The target is bacterial peptide deformylase.

Target sequence: MAILPIKKYPDLVLRERAKEVNKIKKRTISLINNMIETMLAKKGIGLAANQVGVLQRIIIVDVASLNGDREKAHERDLIVLINPEILFQEGETMAEEGCLSFPKIMGKIKRAWKIRVKGLNINGEEVEIEATNWPARVFSHEIDHLNGVLFIDRMDKETKEAIKDQLGMLKKKNQRDEV

Starting binder sequence: MTYEAKVKEILWLKDKFKVAVLLIAYDDDGDPVGTMAANMTGVRKPGANEKSVEAWVQRNKDRVVRAYEKEQ

Computed backbone of the complex, before any changes:
Amino acid sequence: MAILPIKKYPDLVLRERAKEVNKIKKRTISLINNMIETMLAKKGIGLAANQVGVLQRIIIVDVASLNGDREKAHERDLIVLINPEILFQEGETMAEEGCLSFPKIMGKIKRAWKIRVKGLNINGEEVEIEATNWPARVFSHEIDHLNGVLFIDRMDKETKEAIKDQLGMLKKKNQRDEV
Amino acid sequence: MTYEAKVKEILWLKDKFKVAVLLIAYDDDGDPVGTMAANMTGVRKPGANEKSVEAWVQRNKDRVVRAYEKEQ
């Protein structure tokens, strides 16, 4: 079990489309366990494999911490989905989102209020999940990552302008190495 | 393990070019297992274009591969 480095904007990997997982192998389970450990250590509520530099279609969503219940602050309820596919989405809601790949940046993002997603669990069994409100928002956010879509892409013009200086500072901080 | 080098961005300077490269590592089953983003700098020859930079990157991708393997 290891903590994996979180890839930070503007890392090139964050714009890649992740490849479907055709076979769940021992290495797949190891990756998932490391992603879980990484997300928990960074106090995240969602993580996509792209964010740890692995272009496989795998997401983790913590659905318990999203209800805002401080009495259950240490309780986790993790859903792992492999090859997630949105079957249906309905409604809209507006709320603040952050992202482990964008330290200290927050912004209001419009998402579907309800989402229905199918995918595989860690045993390779097909599952279908219907989520609303906060869990739906996190599923939408993480599935976007698998397609190289970042939450800043979904900000309106006003929000994007408000954070432009912070984005510039991230670009300076996260410069690529010369090889 | 096999490696793919993808050219993402090219910056043209007077006598050189800088190129942003994404290296993707694949295991023996063809699954992507890791990535590294890096910059490379090369000599800008007369007539240089995106195709010539692509070819140059493929000839020189071992620089990124070595850096990737060192960090593993």
């Amino acid at each position: 079990m290891a903590i994996l480095p979180i890839k930070k904007y503007p890392d090139l990997v964050l714009r890649e489309r992740a490849k479907e997982v055709n076979k769940i192998k021992k290495r797949t389970i190891s990756l998932i366990n490391n992603m879980i450990e990484t997300m928990l250590a960074k106090k995240g509520i969602g993580l996509a494999a792209n964010q740890v530099g692995v272009l496989q279609r795998i997401i983790i969503v913590d659905v318990a911490s999203l209800n805002g219940d401080r009495e259950k602050a240490h309780e986790r309820d993790l859903i792992v989905l492999i090859n997630p596919e949105i079957l249906f989405q309905e409604g809209e809601t507006m709320a603040e989102e952050g992202c482990l790949s964008f330290p200290k940046i927050m912004g209001k993002i419009k998402r579907a209020w309800k989402i229905r997603v199918k995918g595989l669990n860690i045993n390779g069994e097909e599952v279908e999940i219907e989520a609303t409100n906060w869990p739906a928002r996190v599923f939408s956010h993480e599935i976007d990552h698998l397609n190289g879509v970042l939450f800043i892409d979904r900000m309106d013009k006003e929000t994007k302008e408000a954070i432009k200086d912070q984005l510039g500072m991230l670009k300076k901080k996260n410069q690529r190495d010369e090889v | 393990m096999t490696y793919e080098a993808k050219v993402k961005e090219i910056l043209w300077l007077k006598d050189k070019f800088k190129v942003a490269v994404l290296l993707i590592a694949y295991d023996d089953d063809g699954d992507p297992v890791g990535t590294m983003a890096a910059n490379m700098t090369g000599v800008r020859k007369p007539g240089a274009n995106e195709k010539s930079v692509e070819a140059w990157v493929q000839r020189n991708k071992d620089r990124v591969v070595r850096a990737y393997e060192k960090e593993q």

All structures and binding effects described here are computed rather than measured, and may be mistaken.

## Design 1

The starting binder, the first incumbent, receives Ala20Ile, Leu22Asp and Thr41Tyr. Its Ala20 grazes target Leu12 and Arg176, Leu22 rests against target Leu12, Val13 and Glu16, and Thr41 hydrogen-bonds to target Glu178. Predicted binding is far weaker, and the binder can no longer be placed reliably. Asp22 is a plausible cause, since it would bring a negative charge to two hydrophobic side chains and a glutamate, but its effect is not isolated.

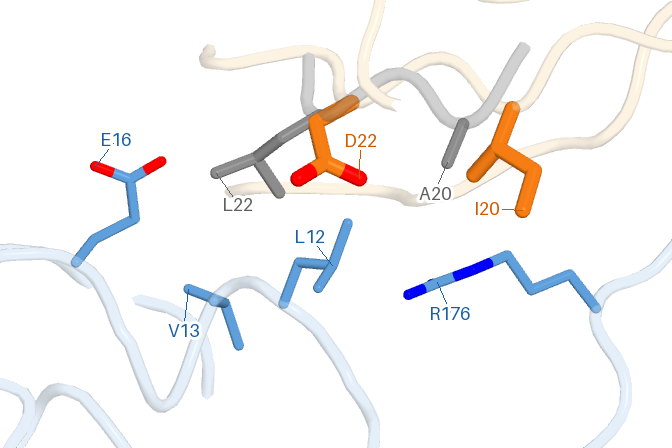
Leu22Asp and Ala20Ile, with old side chains in gray, new ones in orange, and target Leu12, Val13, Glu16 and Arg176 in blue. Each close-up shows one of several predicted models, with close polar atoms joined by dashes; only those that persist from model to model count as bonds in the text.

## Design 2

Gly30Ile, Ala38Ser and Met40Ala are made together. The backbone of binder Gly30 hydrogen-bonds to target Lys19, Ala38 lies against target Val179, and Met40 brushes target Glu178 and Val179. The result is much weaker predicted binding, with no dependable model of the complex. The loop may need a backbone shape that glycine permits and isoleucine resists, although the other mutations could contribute.

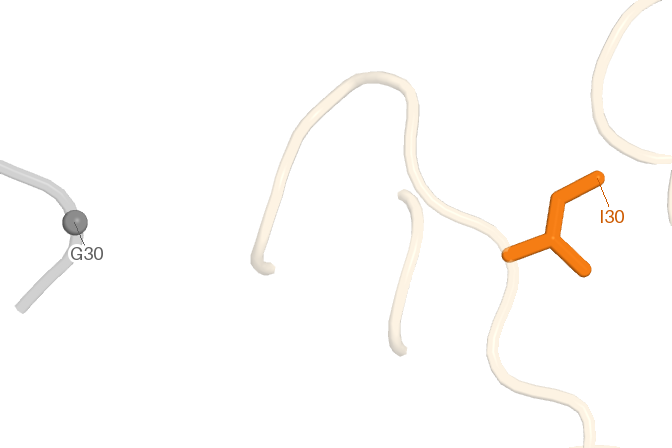
Gly30Ile, overlaid on the incumbent's pose, with no target residue near enough to draw.

## Design 3

This design combines Ala20Gln, Asp27Ser and Glu71Ala. Binder Ala20 only skims the target, Asp27 forms a salt bridge with target Lys25 and touches target Arg27, and Glu71 sits near the like-charged target Asp177. Predicted binding is essentially unchanged, so the incumbent stays. Gln20 reaches target Leu12 and Arg176, Ser27 hydrogen-bonds to target Arg27, and binder Asp29 and Asp31 pair with that same arginine. These gains may offset the salt bridges lost at position 27 and between binder Glu9 and target Arg176.

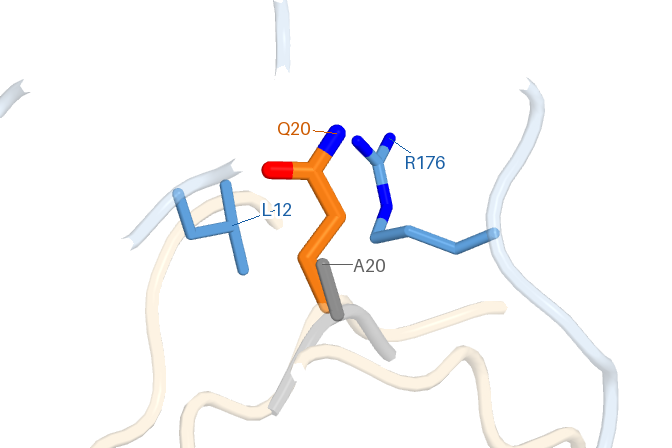
Ala20Gln beside target Leu12 and Arg176.

## Design 4

Glu9Ser and Asp31Glu alter two binder residues that form salt bridges, with target Arg176 and Lys25 respectively. Binding is predicted to be far weaker, and no trustworthy arrangement emerges. Serine removes one charge while glutamate extends the other farther from the loop, and either change could be responsible.

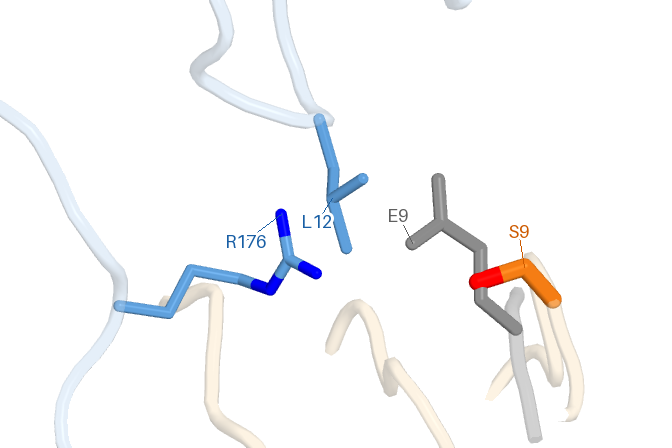
Glu9Ser with target Leu12 and Arg176.

## Design 5

Leu22Asp is now paired with Ala38Arg. Binder Leu22 contacts target Leu12, Val13 and Glu16, while Ala38 meets target Val179. Predicted binding is much weaker, leaving the binder's position uncertain. Both designs containing Asp22 fare alike, which suggests that this patch disfavors an acid, though a bulky arginine might also crowd the target's C-terminal tail.

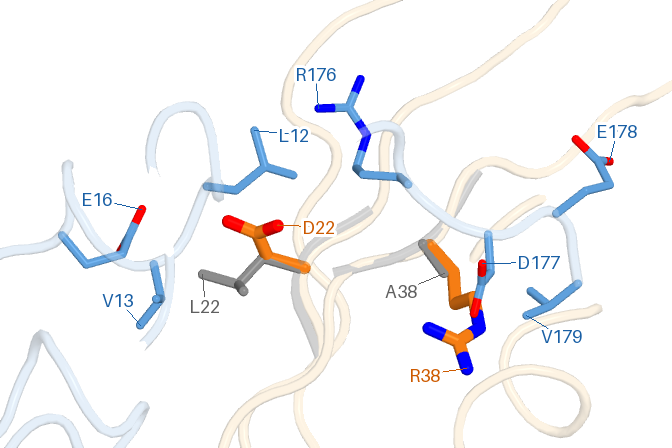
Leu22Asp and Ala38Arg, overlaid on the incumbent's pose, with target Leu12, Val13, Glu16 and Arg176 through Val179.

## Design 6

Val21Ile and Met40Phe enlarge two binder residues at the edge of the interface, the first just reaching target Leu12 and the second target Glu178 and Val179. Predicted binding stays about the same, and neither mutation is kept. Ile21 remains peripheral. Phe40 settles against target Val179 as binder Arg63 loses its contact there, so one interaction may simply replace another.

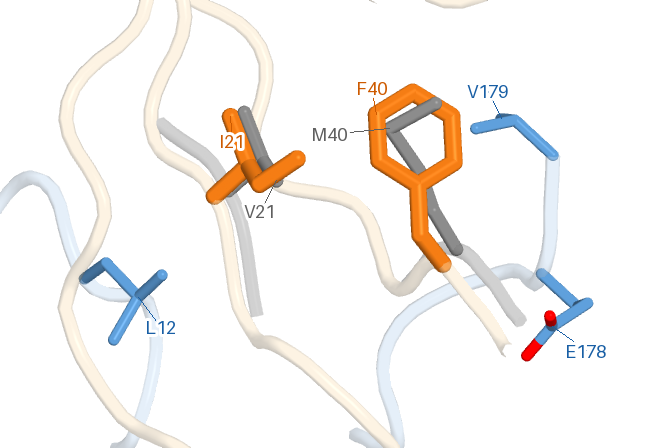
Met40Phe and Val21Ile with target Leu12, Glu178 and Val179.

## Design 7

The mutations are Met40Tyr and Arg63Ala. Binder Met40 lightly touches the target's tail, where Arg63 leans on target Val179 from the binder's helix. There is no appreciable change in predicted binding, and the incumbent stands. Tyr40 and Ala63 both contact target Val179, suggesting that the long arginine is dispensable, at least with an aromatic residue at position 40.

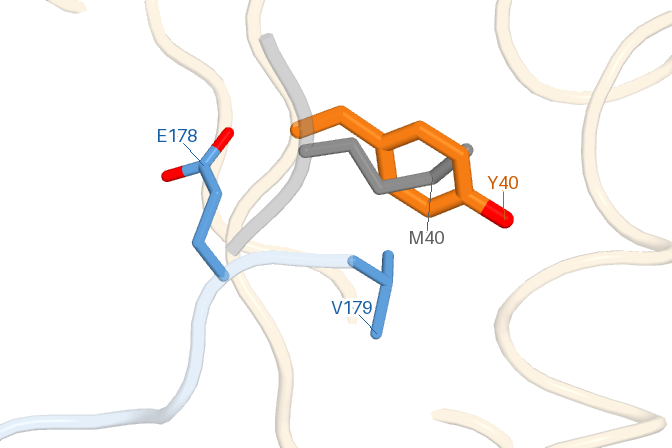
Met40Tyr next to target Glu178 and Val179.

## Design 8

Glu9His accompanies Asn39Tyr. Binder Glu9 pairs with target Arg176, while Asn39 hydrogen-bonds to that arginine, touches target Glu178 and makes backbone hydrogen bonds with target Asp177 and Val179. Predicted binding is weaker. Tyr39 preserves the backbone pairing but merely lies against the arginine, which His9 hardly reaches, and binder Thr41 loses its backbone bond to target Glu178. The loss of polar contacts along the tail probably accounts for the decline.

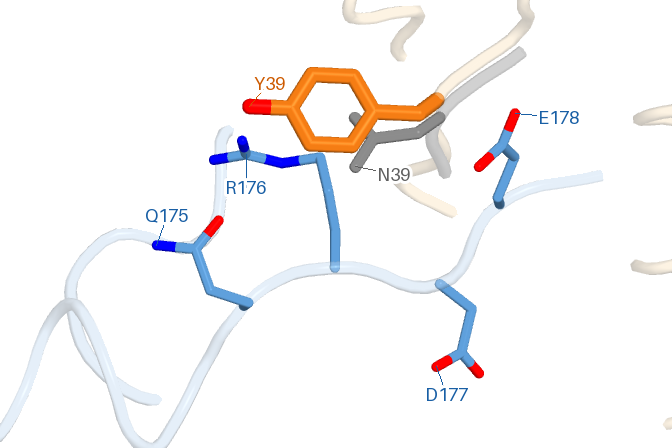
Asn39Tyr among target Gln175, Arg176, Asp177 and Glu178.

## Design 9

Thr35Ile is combined with Met40Phe. Binder Thr35 sits against target Val13 and Leu55 and hydrogen-bonds to the backbone of target Gly53 through both its own backbone and its hydroxyl; Met40 skirts the tail. The pair gives far weaker predicted binding. Ile35 keeps the packing but loses both hydrogen bonds, and Phe40 again meets target Val179. Binder Leu22 also parts from target Val13, and binder Thr41 loses its bonds to target Glu178. Because Met40Phe is tolerated in design 6, Thr35Ile is the likelier cause, presumably through removal of the hydroxyl.

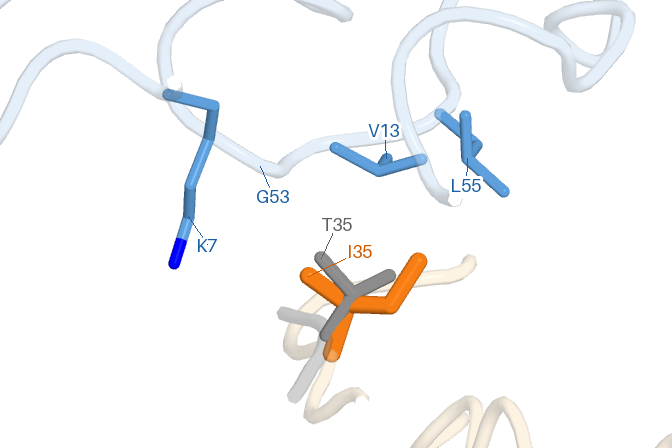
Thr35Ile with target Lys7, Val13, Gly53 and Leu55.

## Design 10

This design introduces Ala25Glu and Ala37Ser. Binder Ala25 has no lasting contact with the target, whereas Ala37 rests on target Leu12 and Arg176. Predicted binding is stronger, and the design becomes the incumbent. Ser37 retains that packing and adds hydrogen bonds to target Asp11 and the backbone of target Leu12, while Glu25 finds no steady partner. A small hydroxyl that satisfies nearby polar groups is the likely benefit, although the mutations are not tested separately.

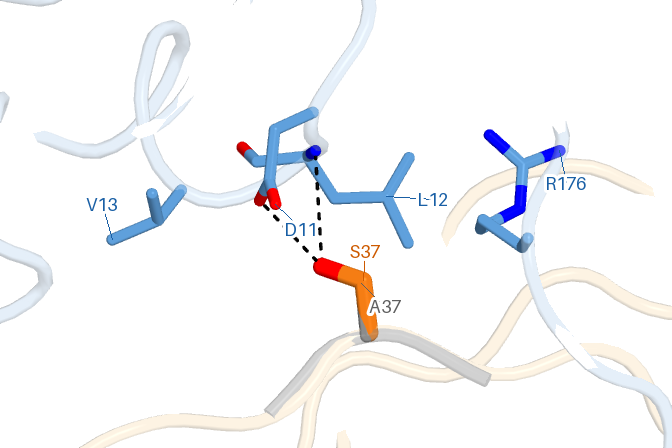
Ala37Ser with target Asp11, Leu12, Val13 and Arg176.

## Design 11

Leu22Asn, Asp31Asn and Arg63Ser are applied next. Binder Leu22 covers target Leu12, Val13 and Glu16, Asp31 pairs with target Lys25, and Arg63 touches target Val179. Predicted binding becomes far weaker, with no well-defined complex. Every design with a polar residue at position 22 has now suffered, pointing to a need for hydrophobic packing, though neutralizing Asp31 may add to the cost.

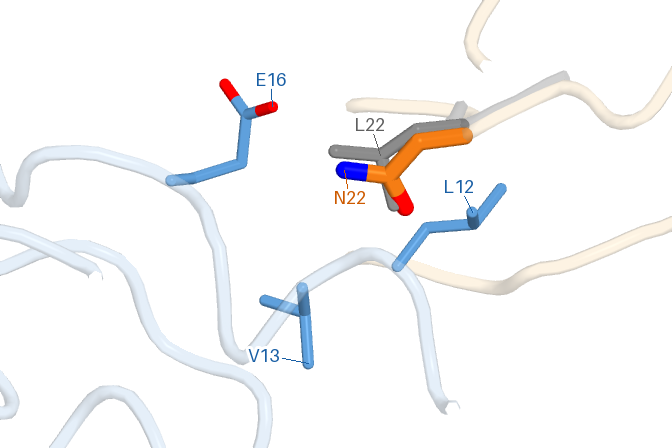
Leu22Asn, overlaid on the incumbent's pose, with target Leu12, Val13 and Glu16.

## Design 12

Asp15Lys changes a binder loop and Trp56Phe its helix, at positions with no persistent target contact. The design shows stronger predicted binding and replaces the incumbent. Neither new residue engages the target, and binder Val64 loses a contact with target Val179, so the contacts do not explain the gain.

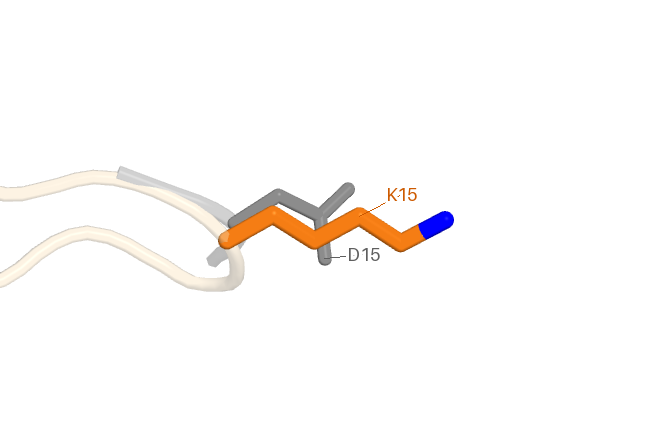
Asp15Lys, with no target residue close enough to show.

## Design 13

Glu9His, Ile24Asn and Pro32Glu come together. Binder Glu9 pairs with target Arg176, and Ile24 contacts target Leu55. Binder Pro32 nestles among target Lys19, Leu55 and Gln56, its backbone hydrogen-bonding to the last. Much weaker binding is predicted, and the new contacts cannot be assigned reliably. Placing two polar residues beside target Leu55 plausibly disrupts hydrophobic packing, and removing proline may loosen the loop.

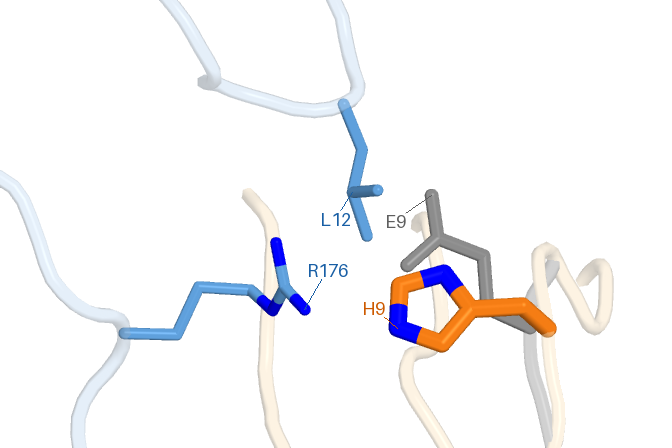
Glu9His, overlaid on the incumbent's pose, with target Leu12 and Arg176.

## Design 14

The mutations are Ala20Phe and Asp31Glu. In the incumbent, Ala20 lies against target Leu12 and Asp31 forms a salt bridge with target Lys25. Predicted binding comes out weaker. Phe20 contacts target Arg176 instead, Glu31 loses the salt bridge, and binder Pro32 no longer rests against target Gln56. Hydrogen bonds along the tail also shift or break. Together with design 4, this suggests that the shorter aspartate fits the loop better, though the large ring may share responsibility.

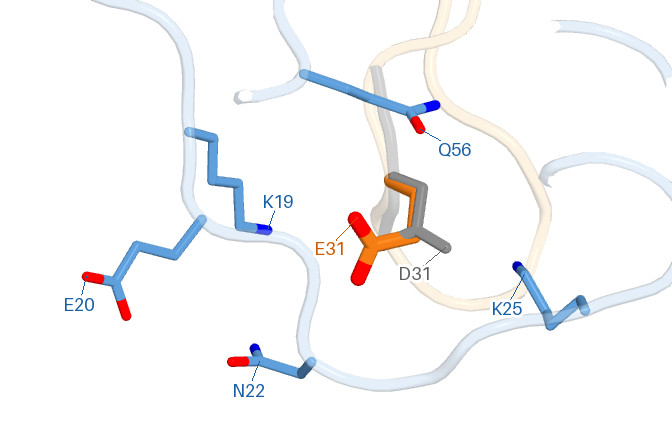
Asp31Glu with target Lys19, Glu20, Asn22, Lys25 and Gln56.

## Design 15

Arg63Ala and Glu71Leu both lie in the binder's helix, where Arg63 touches target Val179 and Glu71 approaches target Asp177. Predicted binding holds roughly level, and the incumbent is retained. Ala63 scarcely reaches the valine, Leu71 has no stable partner, and binder Asp27 gains a salt bridge with target Arg27. Improved electrostatics may balance the reduced packing, or both effects may be small.

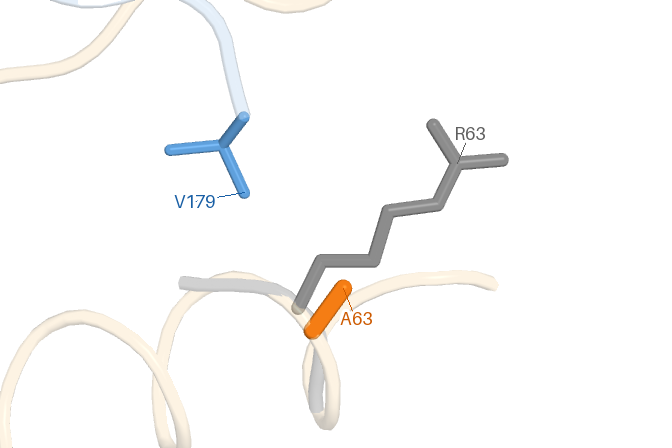
Arg63Ala near target Val179.

## Design 16

Leu11Phe, Met40Leu and Glu69Lys are made together. Binder Leu11 and Glu69 lack steady target contacts, and Met40 grazes target Glu178 and Val179. Binding is predicted to be stronger, making this design the incumbent. Leu40 fits against target Val179, Phe11 brushes target Arg176, and Lys69 remains uninvolved. Binder Ala67 also meets that valine, and binder Arg63 hydrogen-bonds to its backbone. Target Arg176 gains contact with binder Ala20 but loses its salt bridge to binder Glu9. Closer enclosure of the tail may explain the gain, but Leu40 cannot take sole credit, especially as Phe40 and Tyr40 reach the same valine without evident benefit.

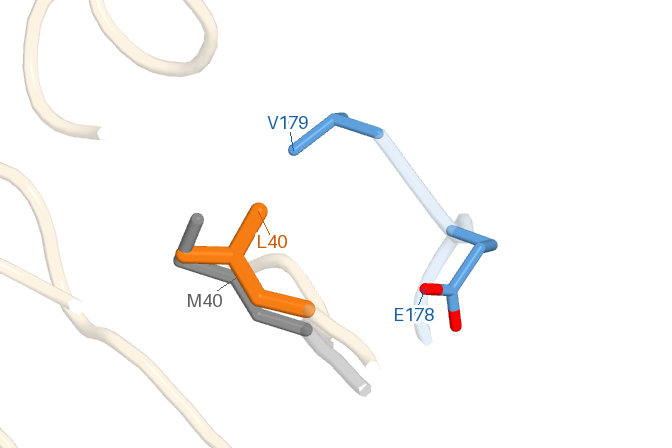
Met40Leu beside target Glu178 and Val179.

## What the predictions favor

Design 16 is the best overall, with far stronger predicted binding than the starting binder. It carries Leu11Phe, Asp15Lys, Ala25Glu, Ala37Ser, Met40Leu, Trp56Phe and Glu69Lys.

Final binder sequence: MTYEAKVKEIFWLKKKFKVAVLLIEYDDDGDPVGTMSANLTGVRKPGANEKSVEAFVQRNKDRVVRAYKKEQ

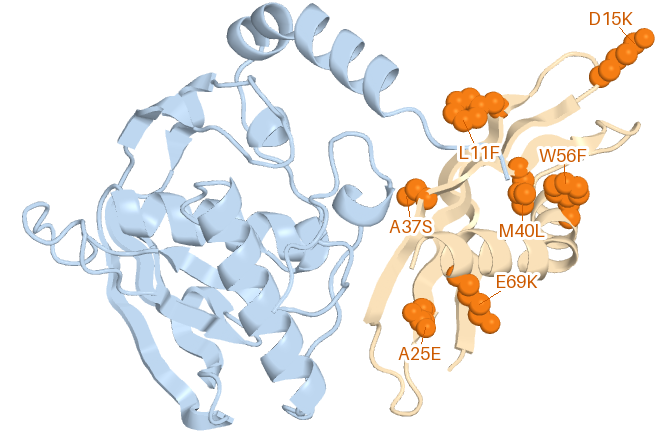
The final complex, with the target in pale blue, the binder in pale orange and the mutated side chains as orange spheres.

The predictions favor a hydrophobic center, in which binder Leu22 covers target Leu12 and Val13 while binder Ile24 and Pro32 meet target Leu55. Small hydroxyl-bearing residues suit the neighboring strand, where binder Thr35 bonds to target Gly53, and binder Ser37 to target Asp11 and Leu12. Complementary charges surround this center: binder Lys6 and Lys8 pair with target Glu16, and binder Asp27, Asp29 and Asp31 with target Lys25. The target's tail is held by hydrogen bonds from binder Asn39 and Thr41, and by nonpolar side chains at binder positions 38, 40 and 67 around target Val179.

Binder positions 27, 40, 63 and 71 tolerate some variation. Since every design changes several residues, individual liabilities remain inferences, but the predictions argue against polar replacements at binder positions 22, 24 and 32, against altering Gly30 or Asp31, and against exchanging the hydrogen-bonding side chains of Thr35 or Asn39 for hydrophobic bulk.